# Fitting an antibody Fv to a Brevibacillus MarR regulator

The site on this target, a MarR-family DNA-binding transcriptional regulator from Brevibacillus, posed a problem of mixed chemistry. Its helices and loops presented acidic side chains among histidines, a glutamine and patches of hydrocarbon. A binder had to cover the nonpolar surface while leaving the polar groups with partners or access to water.

Target sequence: MKLDDAVGFLINNTGRSMTRFLTSAFSHMDVTTEQWSVLKGLEEEDRLTIKELSKRVGKDQANVTRISDLLERKGYLVRQPNPEDKRSSLVCLTEAGREITEQLIPIDEHVHEVALRGISKEEIAFLKQLLSKIRENVNAE

Starting Fv: VH: QVQLQESGPGLVKPSETLSLTCTVSGFSISSFDWHWVRQAPGKGLEWLGVIFPGGSTTYNTPFTSRLTISVDTSKNQFSLKLSSVTAADTAVYYCARIGTSEKDHWGQGTLVTVSS VL: EIVLTQSPDFQSVTPKEKVTITCRASQSIGKVLHWYQQKPDQSPKLLIKHASESMSGIPSRFSGSGSGTDFTLTINSLEAEDAATYYCQQMLKGPYTFGQGTKLEIK

Modelled complex:
């Protein structure tokens, strides 16, 4: 099987191309694409444990902890005590984190519009279903 | 309630460094990114650069070698230094909080004239 | 860099008339375009963000539209206090850029 015919290879290469494009689009901002994922996850639902945030953004807890530490040092988020579980803390956007996220949202939307040119809404919906099925199959193992 | 005020010399000699400070009141400087914008007499607006809460900066391309934006959190101020100025740098200089989810805020502007 | 070209450069207008100002981007900027008003000897003031989102406290006679490369600011029923210079600005990509400005005067 040639590399261009392997679906896994195509998915990985597409993901790397998307990341390079998004990285370039954010080059004037002080946020990486991984940091963006965490900020966007909190913008959609704030005050999450590391476990909850990890699930939302599709990254393991160690990775999310490291990204959260970086964002906290930049002043974009803080950790607060969890009144429902003293063993964990809640990750919360600061005012600065919310504002930088609001600036990044329209840039990210433009990146996706460019990437999806010439692809219909129906094709995009089908693509999402296929990618979700692939993730389910590999995560069941 | 948020106010920005530029301060600094109104006259700078060619080849010297233009230095301005923006004092922010009614709001913490650590909470946002802050911008410098200038406007030459009779001309349009020109974006110079931004400083982010973590201290990183992004500058407009022609200014990358001459421009420094910095912050002093203890004084709730941020500043601009533009080295090696010429008559082309004569402008009204604004500090600003722009690109936010809410109302923008601008200083009143200060004219800096570069003349021998 | 992304160049924004406004039209017209200058317009003399009768009160209560409709005014249309255009901004054209040298490449697509999606909806990441803002409109500012600047009165003589004053700082700029944001009117419209993201092409069409009116800021709080801005008179309803101001509206924005467009996406991609072509954008419009409309003033329905011009008032005397609307005499100013109007700028579009993109914040999609650094360096952030402004249009050259459109000056409106009242007849």
């Amino acid at each position: 099987m040639k590399l261009d015919d392997a679906v896994g290879f195509l998915i990985n290469n597409t993901g790397r191309s998307m990341t390079r494009f998004l990285t370039s689009a954010f080059s004037h901002m002080d946020v990486t694409t991984e940091q963006w994922s965490v900020l966007k996850g909190l913008e959609e639902e704030d005050r999450l444990t590391i476990k909850e945030l990890s699930k939302r953004v599709g990254k393991d807890q160690a990775n999310v902890t490291r990204i959260s530490d970086l964002l906290e040092r930049k002043g974009y988020l803080v950790r607060q005590p969890n009144p429902e579980d003293k063993r964990s803390s809640l990750v919360c956007l600061t005012e600065a984190g919310r504002e930088i996220t609001e600036q990044l949202i329209p840039i990210d939307e433009h990146v996706h519009e460019v990437a999806l040119r010439g692809i219909s809404k129906e094709e995009i919906a089908f693509l999402k279903q296929l990618l979700s099925k692939i993730r389910e199959n590999v995560n069941a193992e | 309630q948020v106010q920005l005020q530029e301060s600094g010399p109104g006259l700078v000699k060619p080849s010297e460094t233009l230095s301005l400070t923006c004092t922010v009141s009614g709001f913490s400087i650590s909470s946002f990114d802050w911008h410098w914008v200038r406007q030459a007499p009779g001309k349009g607006l020109e974006w110079l650069g931004v400083i982010f809460p973590g201290g990183s900066t992004t500058y407009n391309t022609p200014f990358t070698s001459r421009l420094t934006i910095s912050v002093d959190t203890s004084k709730n101020q941020f500043s601009l230094k533009l080295s090696s100025v010429t008559a082309a740098d004569t402008a009204v200089y604004y500090c600003a909080r722009i690109g936010t989810s809410e109302k923008d805020h601008w200083g009143q502007g200060t004219l800096v004239t570069v003349s021998s | 860099e992304i160049v924004l070209t406004q039209s017209p450069d200058f317009q003399s207008v009768t009160p209560k008339e409709k005014v249309t100002i255009t901004c054209r981007a040298s490449q697509s900027i999606g909806k990441v375009l803002h409109w500012y008003q600047q009165k003589p000897d004053q700082s700029p003031k944001l009117l419209i963000k993201h092409a069409s989102e009116s800021m709080s406290g801005i008179p309803s006679r101001f509206s924005g539209s467009g996406s991609g490369t072509d954008f419009t600011l409309t003033i329905n029923s011009l008032e005397a206090e609307d005499a100013a210079t109007y700028y579009c600005q993109q914040m999609l990509k650094g360096p952030y850029t402004f249009g050259q400005g459109t000056k409106l005067e009242i007849k």

All structures were modeled, and every verdict on binding was a prediction drawn from those models rather than a measurement. The prefixes H: and L: mark the binder's heavy and light chains, and unprefixed residues belong to the target. Numbering is sequential along each chain, not by an antibody scheme. The parent means the best design at the time of each step.

## 1. H:S31→Y and H:F52→H

Together, H:S31→Y in CDR-H1 and H:F52→H in CDR-H2 were predicted to be severely damaging. In the parent, H:S31 made a backbone-to-backbone hydrogen bond with A96, and H:F52 lay against M29, D30 and I100. The variant could not be placed reliably, so its contacts were unknown. Crowding by tyrosine or poorer packing by the more polar histidine were both plausible, and neither swap was kept.

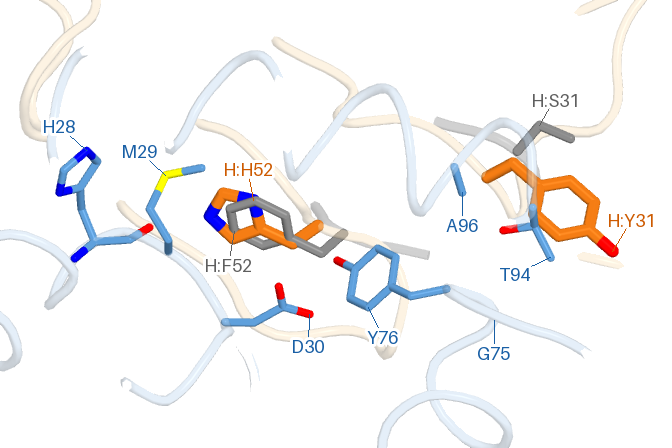
H:S31→Y and H:F52→H laid onto the parent's pose, with old side chains gray, new ones orange and target residues, including M29, D30 and A96, blue. Only one of the repeated predictions is pictured each time, with dashes for its possible hydrogen bonds; the text follows the consensus of the predictions, so the two can differ.

## 2. H:D33→Q

The CDR-H1 swap H:D33→Q was predicted to stabilize the complex. Both residues hydrogen-bonded to Q103. Elsewhere, H:R97 gained a salt bridge with E99, while H:S101 lost its hydrogen bonds to E99 and H:F52 left I100. The likely benefit was keeping a partner for Q103 while removing a negative charge near an acidic surface. This design became the parent.

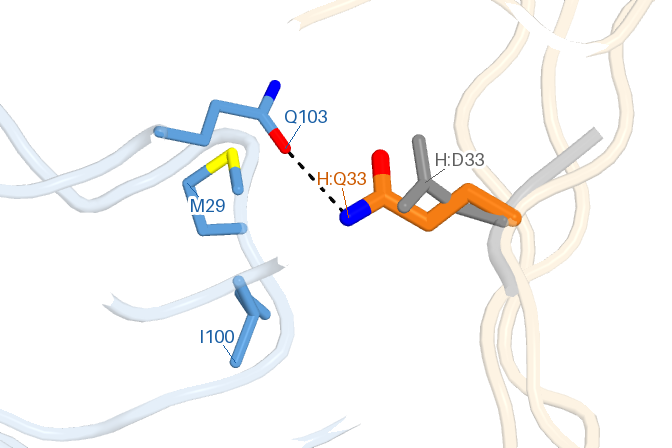
H:D33→Q beside target residues M29, I100 and Q103.

## 3. H:F32→P and L:V32→Y

Pairing H:F32→P in CDR-H1 with L:V32→Y in CDR-L1 was expected to hurt. H:F32 had covered E95, A96 and E99, whereas proline only grazed E99. L:Y32 kept valine's contact with P106 and added a hydrogen bond to E109, but among other shifts, L:H50 left P106 and L:Y96 lost its bond to H28. Proline may have strained its loop, or tyrosine may have displaced its neighbors. The step could not separate these effects, and both swaps were dropped.

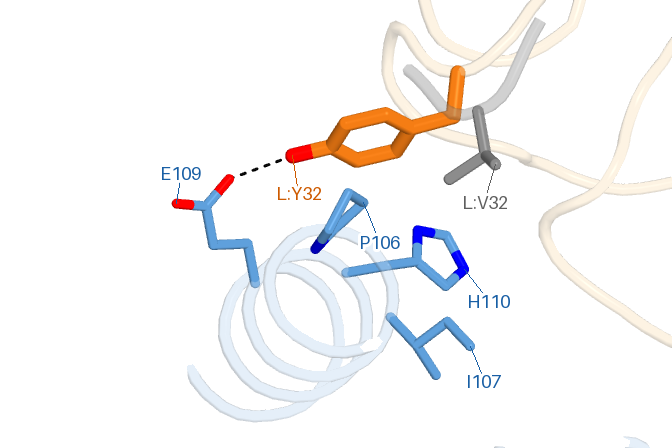
L:V32→Y with target residues P106, I107, E109 and H110.

## 4. H:S101→V

In CDR-H3, H:S101→V was predicted to be tolerated. Serine had only brushed E99, and valine rested against E102 instead. A small hydrocarbon against a charged side chain probably offered little, and the parent stayed.

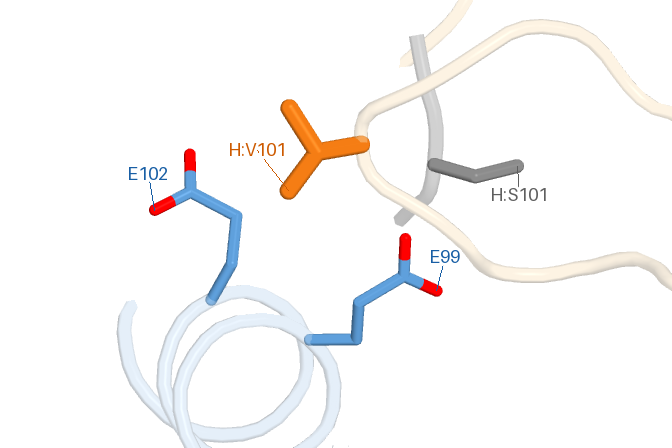
H:S101→V near target residues E99 and E102.

## 5. L:M91→Y

L:M91→Y, in CDR-L3, was predicted to be advantageous. Methionine had made only glancing contact with H28, Q103 and I107. Tyrosine packed against Q103 and I107 and hydrogen-bonded to the backbone of Q103, while its own backbone bonded to H28. The rigid ring with a polar tip appeared to suit this partly nonpolar patch.

Elsewhere, H:S56 gained a hydrogen bond to D30, H:T100 gained another to E102, and H:F52 met H28, although L:Y96 lost its bond to H28. The swap joined H:Q33 in the parent.

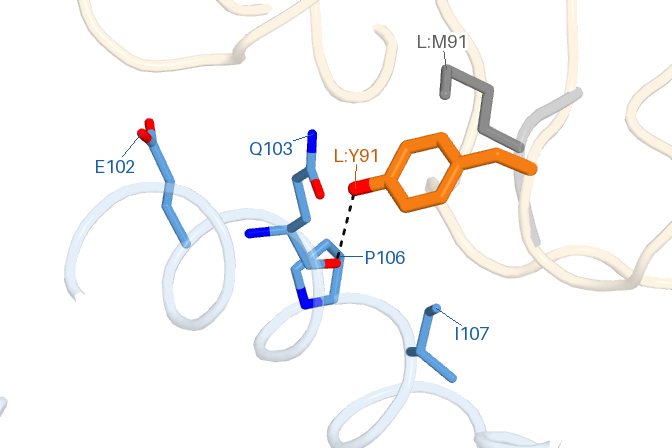
L:M91→Y among target residues E102, Q103, P106 and I107.

## 6. H:F32→R

H:F32→R was expected neither to help nor to hurt. The phenyl ring had rested on E95 and A96, while arginine merely skimmed them and E99, and H:S101 lost a hydrogen bond to E99. Despite the nearby acids, the new positive charge formed no salt bridge, which may explain the lack of gain. The parent was retained.

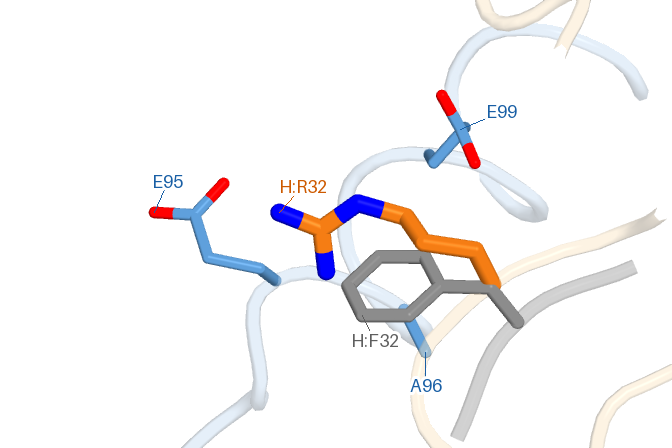
H:F32→R facing target residues E95, A96 and E99.

## 7. H:F32→Y

At the same position, H:F32→Y was predicted to be neutral. Tyrosine still packed against E95 and added a hydrogen bond to it, but no longer rested on A96. The new bond may simply have replaced one to water, and the swap was not kept.

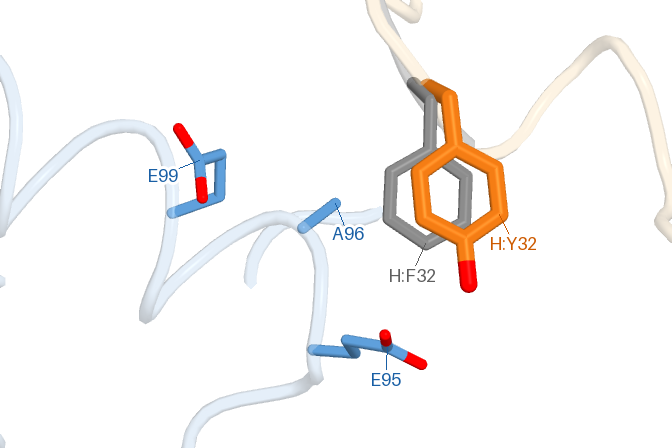
H:F32→Y alongside target residues E95, A96 and E99.

## 8. L:K93→S

The CDR-L3 swap L:K93→S was predicted to leave stability about the same. Lysine and serine each barely reached H28, suggesting that this side chain contributed little. H:F32 slipped off A96 and H:F52 off H28 without evident cost. The parent stood.

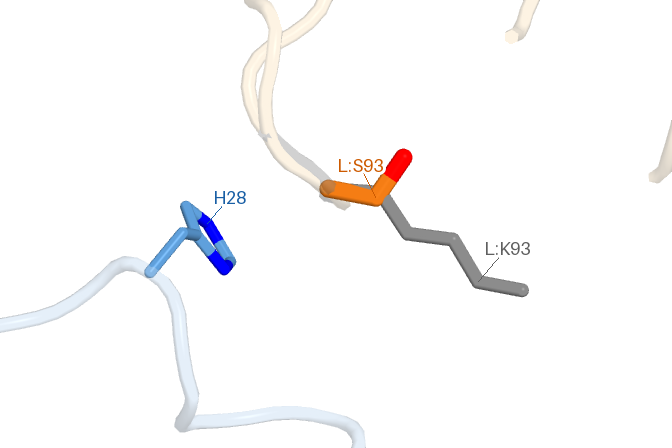
L:K93→S next to target residue H28.

## 9. L:L92→N

One position earlier in that loop, L:L92→N was predicted to be tolerated. Leucine had packed against I107 and H110 and bonded through its backbone to H28. Asparagine kept only faint contact with these and with A25. The contacts did not explain why such losses cost so little. Leucine remained in the parent.

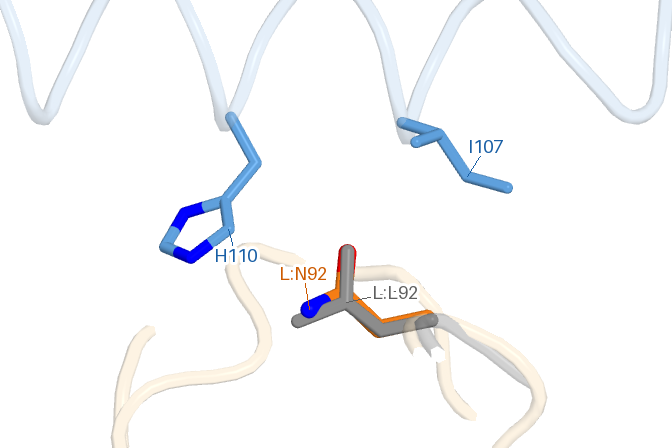
L:L92→N with target residues I107 and H110.

## 10. H:S101→V and L:Y96→M

Combining H:S101→V with the CDR-L3 swap L:Y96→M was expected to make little difference. Valine replaced serine's hydrogen bonds to E99 and E102 with packing against both. Methionine gave up tyrosine's contact with H28 and only grazed M29, while H:T100 traded its bond to E102 for contact with E99. Gains and losses may have balanced, and neither swap was carried forward.

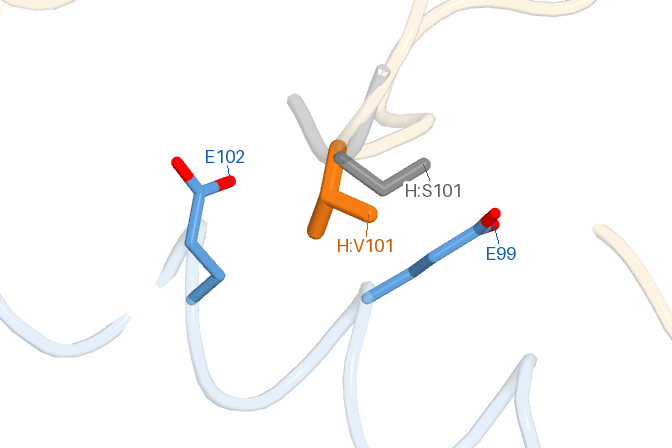
H:S101→V beside target residues E99 and E102.

## 11. H:F32→D and H:R97→K

H:F32→D, together with H:R97→K in CDR-H3, was predicted to be tolerated. Aspartate lost the ring's packing on E95 and A96 and scarcely met E99. H:R97 had only brushed E95 in this parent, and lysine found no steady partner. That even an acid was accepted at H:32 suggested a permissive position. The parent was unchanged.

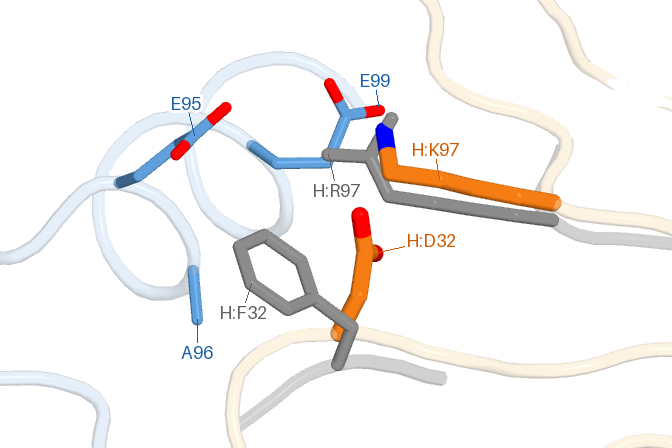
H:F32→D and H:R97→K near target residues E95, A96 and E99.

## 12. L:Y91→E

L:Y91→E was predicted to destabilize the complex. Tyrosine's packing and hydrogen bonds gave way to marginal contact with H28, Q103 and I107, and the bonds from H:S56 to D30 and H:T100 to E102 disappeared. Like methionine, glutamate probably could not fill the space as the ring did, and it also brought charge close to I107. Tyrosine was kept.

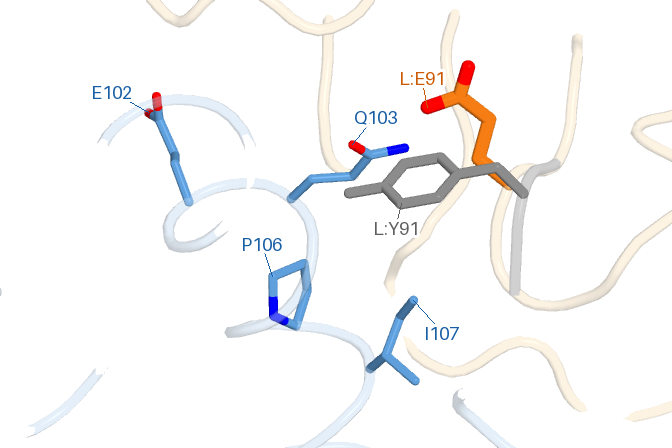
L:Y91→E among target residues E102, Q103, P106 and I107.

## 13. H:I98→P and L:G94→L

H:I98→P in CDR-H3 and L:G94→L in CDR-L3 were jointly expected to help. Proline, like isoleucine, stayed at the margin of Q103, and it also grazed E99. Leucine packed against H28, which glycine had hardly reached. L:Y96 regained its hydrogen bond to H28, and H:G54 formed a backbone-to-backbone bond with K74. Meanwhile H:F32 left A96, H:F52 left H28, and H:S101 lost its bond to E99.

Better enclosure of H28 was a plausible cause, though a change in the shape of CDR-H3 could also have contributed. Both swaps entered the parent.

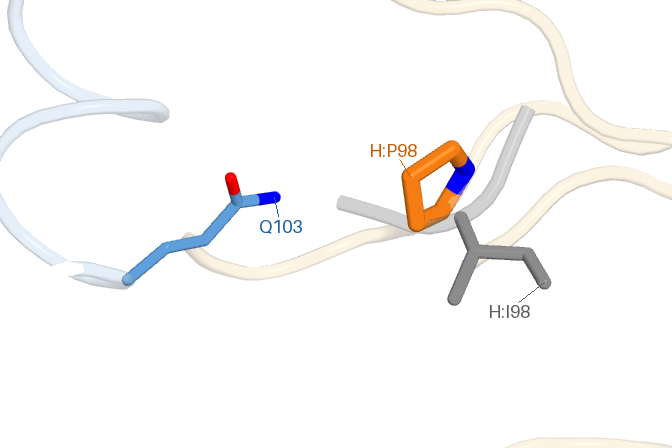
H:I98→P near target residue Q103.

## 14. H:P98→M

H:P98→M was predicted to be neutral. Proline's slight contacts with E99 and Q103 vanished, and methionine made no lasting ones. Proline thus seemed dispensable, which pointed toward L:L94 as the source of the previous gain, although that swap was never tested alone. The parent kept proline.

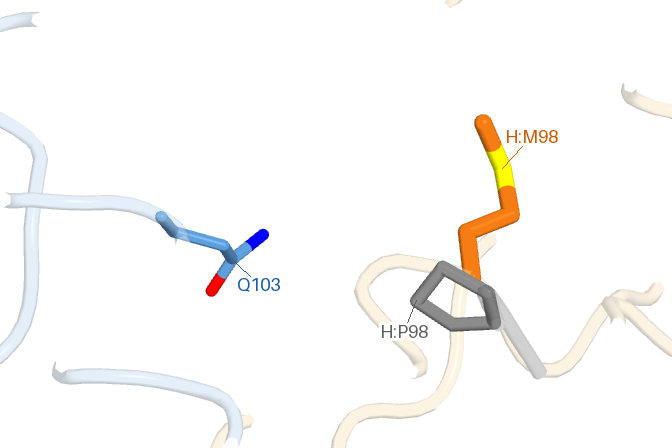
H:P98→M with target residue Q103.

## The resulting design

The best design came from step 13 and carried H:D33→Q, H:I98→P, L:M91→Y and L:G94→L. It was predicted to form a far more stable complex than the starting Fv, with a confidently modeled interface.

Final Fv: VH: QVQLQESGPGLVKPSETLSLTCTVSGFSISSFQWHWVRQAPGKGLEWLGVIFPGGSTTYNTPFTSRLTISVDTSKNQFSLKLSSVTAADTAVYYCARPGTSEKDHWGQGTLVTVSS VL: EIVLTQSPDFQSVTPKEKVTITCRASQSIGKVLHWYQQKPDQSPKLLIKHASESMSGIPSRFSGSGSGTDFTLTINSLEAEDAATYYCQQYLKLPYTFGQGTKLEIK

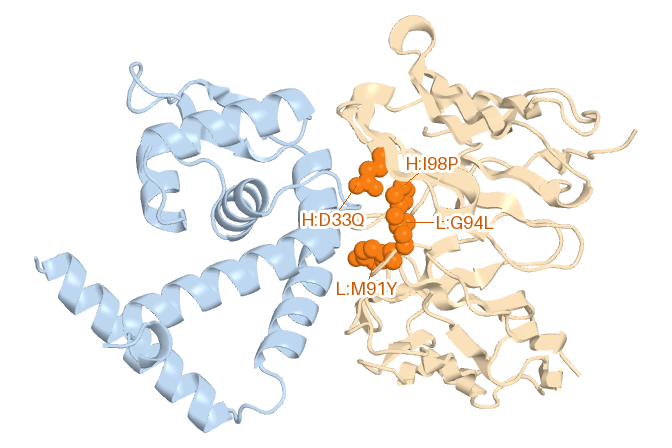
The whole final complex, with the target pale blue, the binder pale orange and side chains that differ from the start as orange spheres.

## What this target wants from a binder

The predictions most clearly favored tyrosine at L:91, covering Q103 and I107 with a hydrogen bond to the target's backbone, and neutral glutamine at H:33 as a partner for Q103. Less directly, they favored a nonpolar side chain at L:94 against H28, which H:T58 and L:Y96 also contacted. In the final model, H:F52 covered M29, D30 and I100, while H:R97 formed salt bridges with E95 and E99, and L:K49 with E102. None of these last binder residues was varied alone.

H:32, H:98, H:101, L:92 and L:93 accepted substitutions without predicted gain, so an extra contact or a complementary charge was not enough in itself. The predictions argued against acids at H:33 and L:91. They also disfavored H:F32→P with L:V32→Y and, most strongly, H:S31→Y with H:F52→H, though neither pair revealed which swap was responsible.